Editing a nanobody against ADP-ribosylation factor-like protein 2-binding protein

The target is ADP-ribosylation factor-like protein 2-binding protein from Entelegynae, a group of spiders. Its site is a helical surface that mixes nonpolar side chains with lysines, histidines and glutamates.

Target sequence, possibly a single domain: MATAEEDIVCISNNDCQFDTVIGYIEDIIIDPSFSKLQHNFMEKHYEKFEECEENKLEYINVFNAYTELIEKHIEASLLKRIPGFSMKEFLKDIANKQTELDGDVFDILVSFTDFISFKEMFLDYKAAKEGRTPDLSINCSKNG

Starting nanobody: EVQLVESGGGLVQAGGSLRLSCVASGIIDDDDNMAWYRQPPGNERDWVATIAPDGTYIADSVKGRFTVSRDNAKNTLYLQMNSLEPEDTATYYCWDFDDLIWGQGTLVTVSS

Residues are numbered sequentially along each chain, not by an antibody scheme. The binder starts out touching the target with its framework and all three binding loops, CDR1 to CDR3. All structures and outcomes here are computed predictions, untested by experiment.

1. What happens when the binder's CDR3 is edited from aspartate 98 to asparagine? Predicted binding is much weaker than for the starting design. Asp98 lies against target Lys44, forms a salt bridge with it and makes a backbone hydrogen bond to target His45. Asparagine has a similar shape but no charge, and yields no reliable model of the complex.

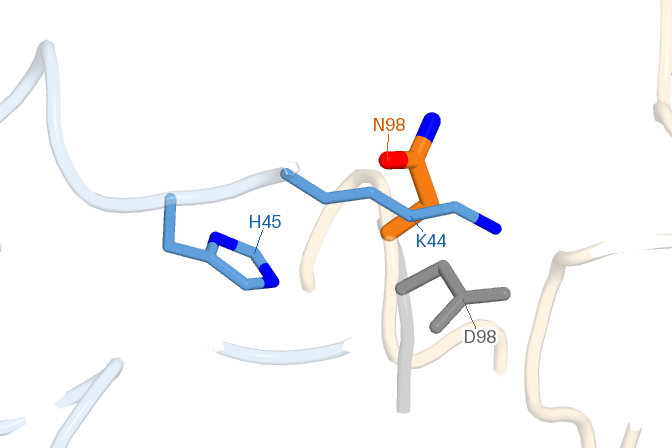
Aspartate 98 to asparagine, with the old side chain gray, the new one orange, and target Lys44 and His45 blue. In every panel, a dashed line is a polar contact in that particular model; the text follows the consensus of the predictions, so the two can differ.

2. What about aspartate 98 to glutamate, which keeps the charge? This design ranks far worse than the start. Glutamate could in principle pair with target Lys44, but the binder cannot be placed with confidence. Negative charge alone appears insufficient, and side-chain length may matter too.

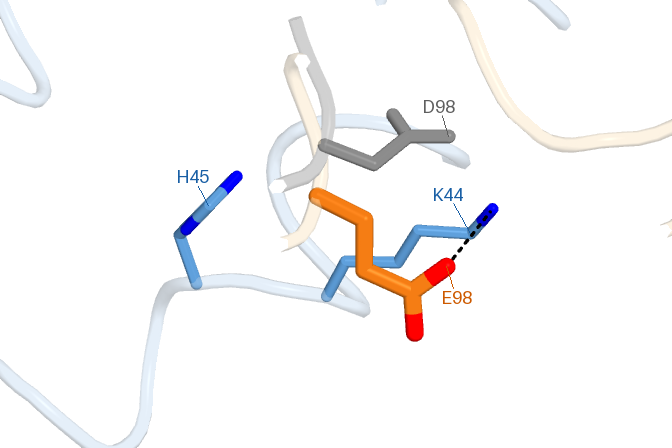
Aspartate 98 to glutamate, beside target Lys44 and His45.

3. How does tyrosine 57 to phenylalanine, in CDR2, fare? The modelled interface improves, making this the best design so far. The ring still rests on target His73 and Ala76, though its hydrogen bond to His73 is gone. Binder Asp31, Asp54 and Asp60 gain contacts with target Asn40, His73 and Leu79, respectively. These may outweigh the losses: binder Asp32 and Asp98 give up their salt bridges to target Lys44, and binder Phe97 leaves target Glu68.

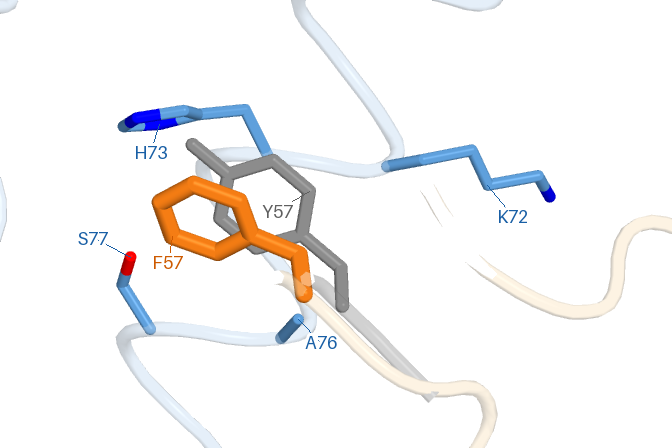
Tyrosine 57 to phenylalanine, with target Lys72, His73, Ala76 and Ser77.

4. With Phe57 carried forward, what does aspartate 98 to glutamate do? The calculation strongly disfavors it. Binder Asp98 now simply leans on target Lys44, yet lengthening it by one carbon leaves no dependable binding arrangement.

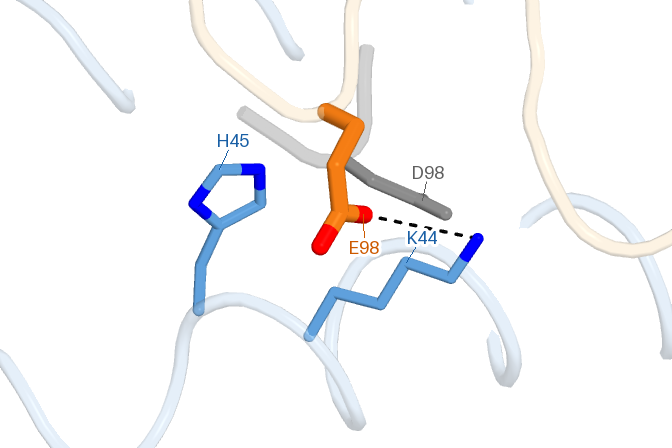
Aspartate 98 to glutamate, near target Lys44 and His45.

5. What follows from asparagine 33 to aspartate in CDR1? Predicted binding is far weaker than for the best design so far. Binder Asn33 sits against target Leu69, and the variant has no trustworthy placement. A charge beside that nonpolar side chain may be costly, since charged groups resist losing their surrounding water.

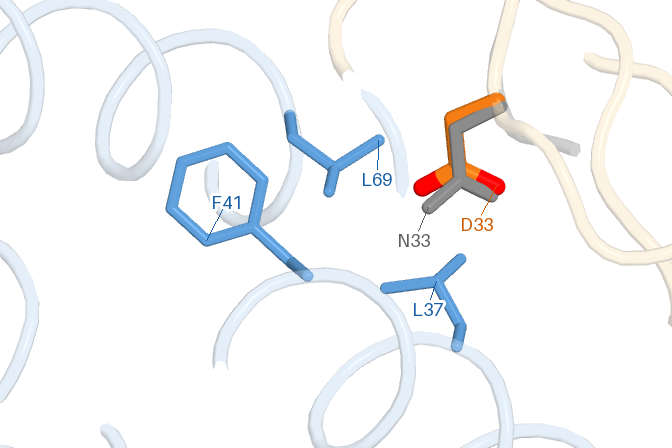
Asparagine 33 to aspartate, overlaid on the earlier pose, with target Leu37, Phe41 and Leu69.

6. How does the Phe57 design respond to aspartate 54 to alanine in CDR2? Its modelled interface deteriorates sharply. Asp54 touches target Ser33 and His73 and hydrogen-bonds to the latter, whereas alanine reaches only Ser33. Binder Phe97 also trades target Phe41 for Glu68. The link to His73 probably helps hold this arrangement together.

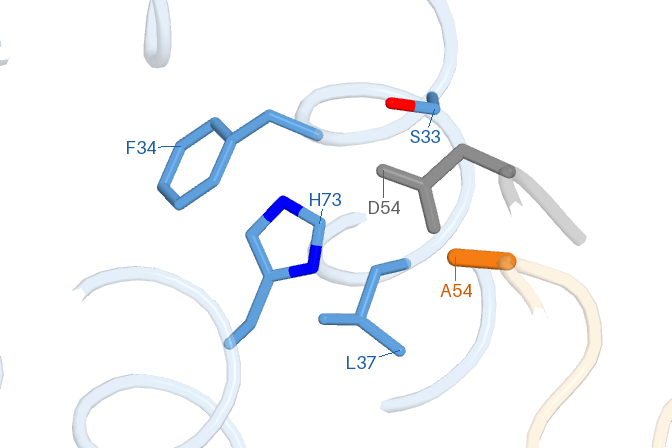
Aspartate 54 to alanine, with target Ser33, Phe34, Leu37 and His73.

7. What comes of aspartate 98 to tryptophan? The design ranks far below the best so far. A large aromatic group replaces the small acid next to target Lys44, and no convincing complex emerges. Either the added bulk or the missing charge could be responsible.

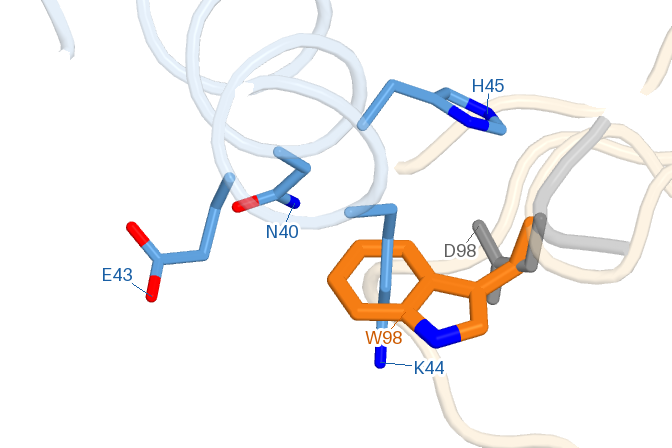
Aspartate 98 to tryptophan, overlaid on the earlier pose, with target Asn40, Glu43, Lys44 and His45.

8. How does aspartate 98 to asparagine fare alongside Phe57? It is heavily disfavored by the calculation, as it is in the starting design. The binder's position becomes uncertain. Asp98's modest contact with target Lys44 does not by itself explain such sensitivity.

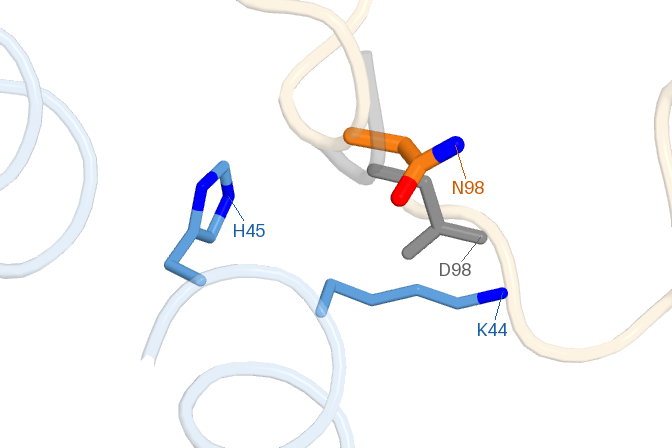
Aspartate 98 to asparagine, next to target Lys44 and His45.

9. What if asparagine 33 to aspartate and aspartate 98 to glutamate come together? Predicted binding is much weaker than for the Phe57 design. The original residues touch target Leu69 and Lys44, respectively, while their replacements give no reliable complex. Each edit is also disfavored alone, and neither appears to compensate for the other.

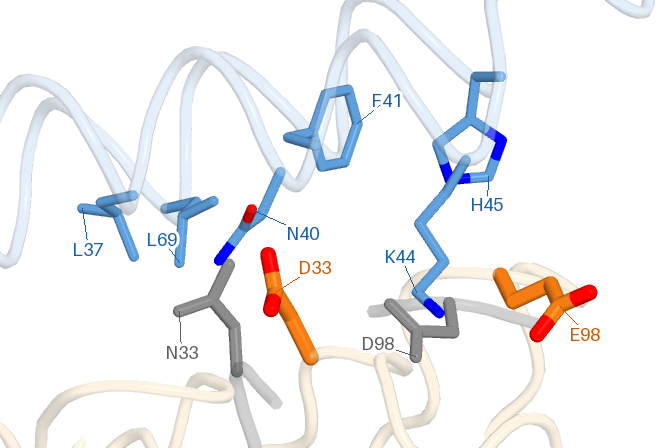
Asparagine 33 to aspartate and aspartate 98 to glutamate, with target residues including Lys44, His45 and Leu69.

10. Where does aspartate 54 to glutamate leave the design? It ranks far worse than the best so far. The longer acid still touches target Ser33 but loses its packing and hydrogen bond with target His73. Binder Asp31 loses its backbone hydrogen bond to target Asn40, and binder Phe97 exchanges target Phe41 for Glu68. The fit against His73 seems to depend on geometry, which conserving charge does not preserve.

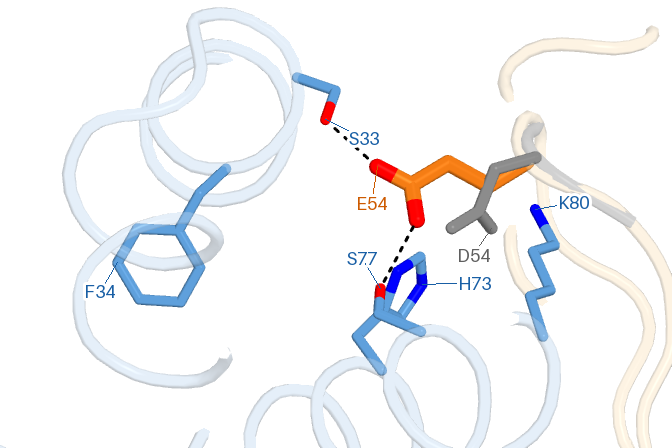
Aspartate 54 to glutamate, with the old binder laid onto the new pose near target Ser33, His73 and Lys80.

11. And aspartate 54 to glutamine? The calculation disfavors this edit by a wide margin. Glutamine is longer than aspartate and neutral, so it may disturb the hydrogen bond to target His73, although the complex is too uncertain to show new contacts.

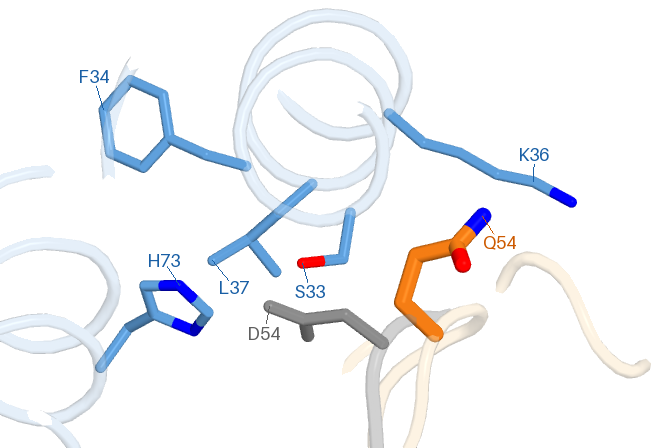
Aspartate 54 to glutamine, with target residues including Ser33, Lys36 and His73.

12. What is the effect of phenylalanine 97 to tyrosine in CDR3? The modelled interface deteriorates greatly relative to the best design so far. Both residues rest on target Ala65 and Leu69 and make a backbone hydrogen bond to target His45, but tyrosine touches target Glu68 in place of Phe41. Its hydroxyl may be poorly accommodated on this largely nonpolar patch.

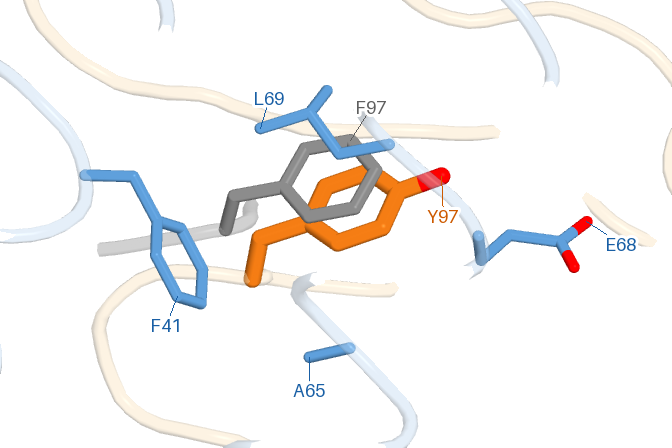
Phenylalanine 97 to tyrosine, among target Phe41, Ala65, Glu68 and Leu69.

13. How does phenylalanine 97 to asparagine compare with the best design so far? Predicted binding is far weaker. The ring that covers target Phe41, Ala65 and Leu69 gives way to a small polar amide, and no credible placement results. This too suggests that the patch prefers a nonpolar partner.

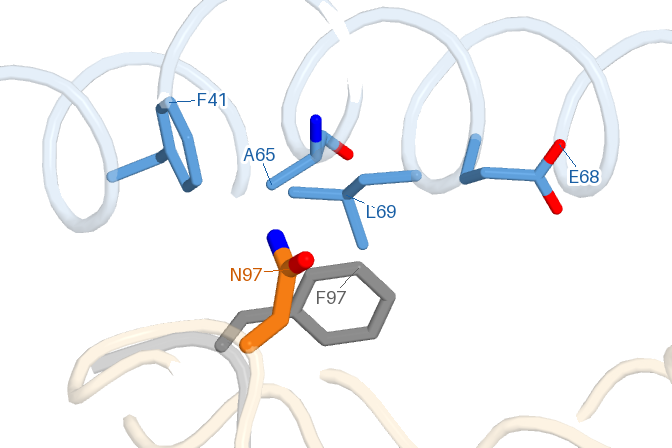
Phenylalanine 97 to asparagine, overlaid on the earlier pose, with target Phe41, Ala65, Glu68 and Leu69.

14. What do asparagine 33 to lysine and aspartate 98 to alanine do together? The pair ranks far worse than the Phe57 design. A long, charged residue replaces the amide by target Leu69, the acid by target Lys44 disappears, and the complex cannot be modelled reliably. Neither edit is tried alone, so their effects cannot be separated.

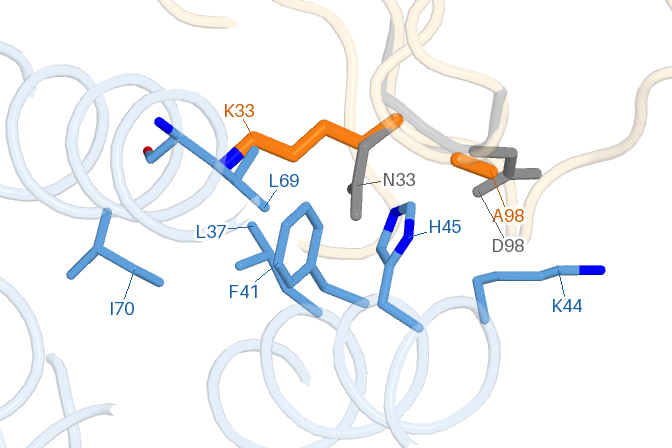
Asparagine 33 to lysine and aspartate 98 to alanine, overlaid on the earlier pose near target Lys44, His45 and Leu69.

15. What about phenylalanine 57 to isoleucine together with phenylalanine 97 to isoleucine? The calculation favors the pair, which becomes the best design so far. The binder shifts: Ile57 keeps target Ala76 and exchanges His73 for Glu75 and Leu79. Ile97 keeps target Ala65 and Leu69 and adds Glu68, losing Phe41 and the backbone hydrogen bond to His45. Binder Tyr37 now presses against target Glu68, binder Thr50 hydrogen-bonds to it, and binder Trp95 meets target Asn64. Meanwhile binder Asp31 lets go of target Lys36 and Asn40, and binder Asp54 leaves target Ser33. The branched nonpolar side chains may allow a better seating, but neither edit can be credited alone.

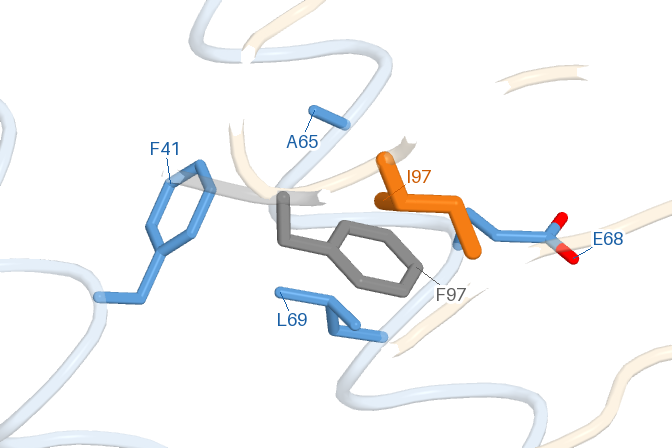
Phenylalanine 97 to isoleucine, with target Phe41, Ala65, Glu68 and Leu69.

16. With both isoleucines carried forward, what does aspartate 54 to alanine do? Predicted binding is stronger, and this is now the best design so far. In place of aspartate's hydrogen bond to target His73, alanine nestles against that histidine and makes a backbone hydrogen bond to target Lys80. Binder Trp95 loses contact with target Asn64. The same edit is strongly disfavored in design 6, so the shifted seating has probably changed what suits this position.

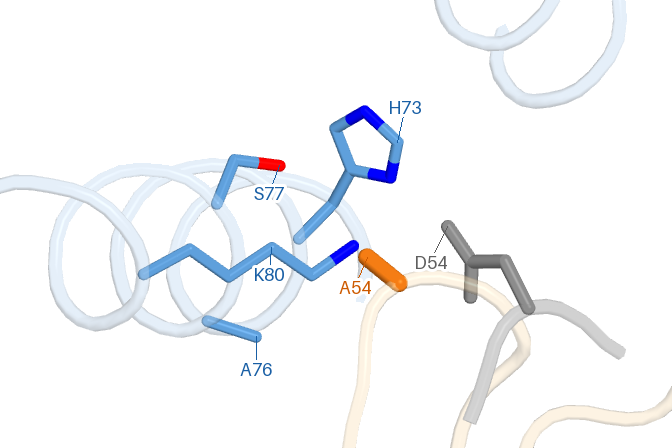
Aspartate 54 to alanine, with target His73, Ala76, Ser77 and Lys80.

17. Building on that design, how does leucine 100 to phenylalanine in CDR3 fare? The modelled interface deteriorates severely, so leucine stays. Both residues touch target His45, Val62 and Ala65, but the ring contacts Asn61 instead of Phe41. The binder shifts, and CDR1 gains polar contacts with target Asn40 and Lys44. However, binder Thr50 loses target Glu68 and Lys72, and binder Ala54 comes off target His73. The larger ring may tip CDR2 away from its partners.

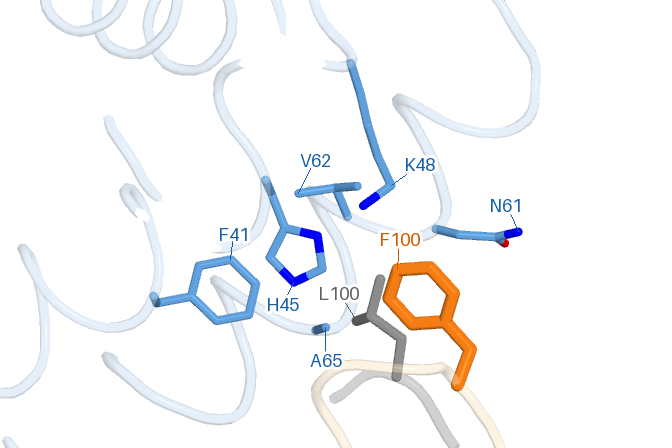
Leucine 100 to phenylalanine, with target residues including Phe41, His45, Asn61, Val62 and Ala65.

Design 16 is the best overall. It ranks far better than the start and has a confidently predicted interface. Its net edits are aspartate 54 to alanine, tyrosine 57 to isoleucine and phenylalanine 97 to isoleucine.

Final nanobody: EVQLVESGGGLVQAGGSLRLSCVASGIIDDDDNMAWYRQPPGNERDWVATIAPAGTIIADSVKGRFTVSRDNAKNTLYLQMNSLEPEDTATYYCWDIDDLIWGQGTLVTVSS

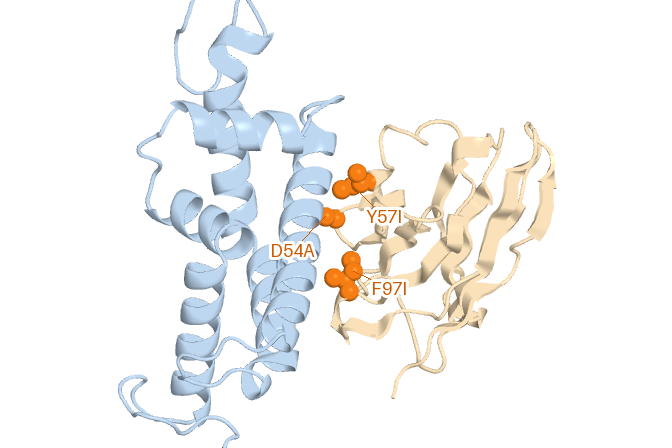
The final complex, with the target pale blue, the binder pale orange and side chains that differ from the start as orange spheres.

For this target, the predictions favor aliphatic side chains on the nonpolar parts of the helices. Binder Ile57 covers target Ala76 and Leu79, binder Ile97 covers target Ala65 and Leu69, and binder Leu100 meets target Phe41, His45, Val62 and Ala65. The isoleucines are supported as a pair, and alanine at binder position 54 is favored only in their presence. With phenylalanines at 57 and 97, aspartate is preferred there.

Polar and aromatic residues complete the modelled interface. Binder Tyr37, Trp47 and Thr50 hydrogen-bond to target Glu68, binder Trp95 lies against it, and binder Asp99 forms a salt bridge with target Lys44, though none of these is probed by an edit.

The predictions also favor keeping the binder's neutral Asn33 by target Leu69 and its short, acidic Asp98 by target His45, although alternatives are tried only before the isoleucines arrive. They argue against a charge at binder position 33, a polar group at 97, any of the tried replacements at 98, and phenylalanine at 100.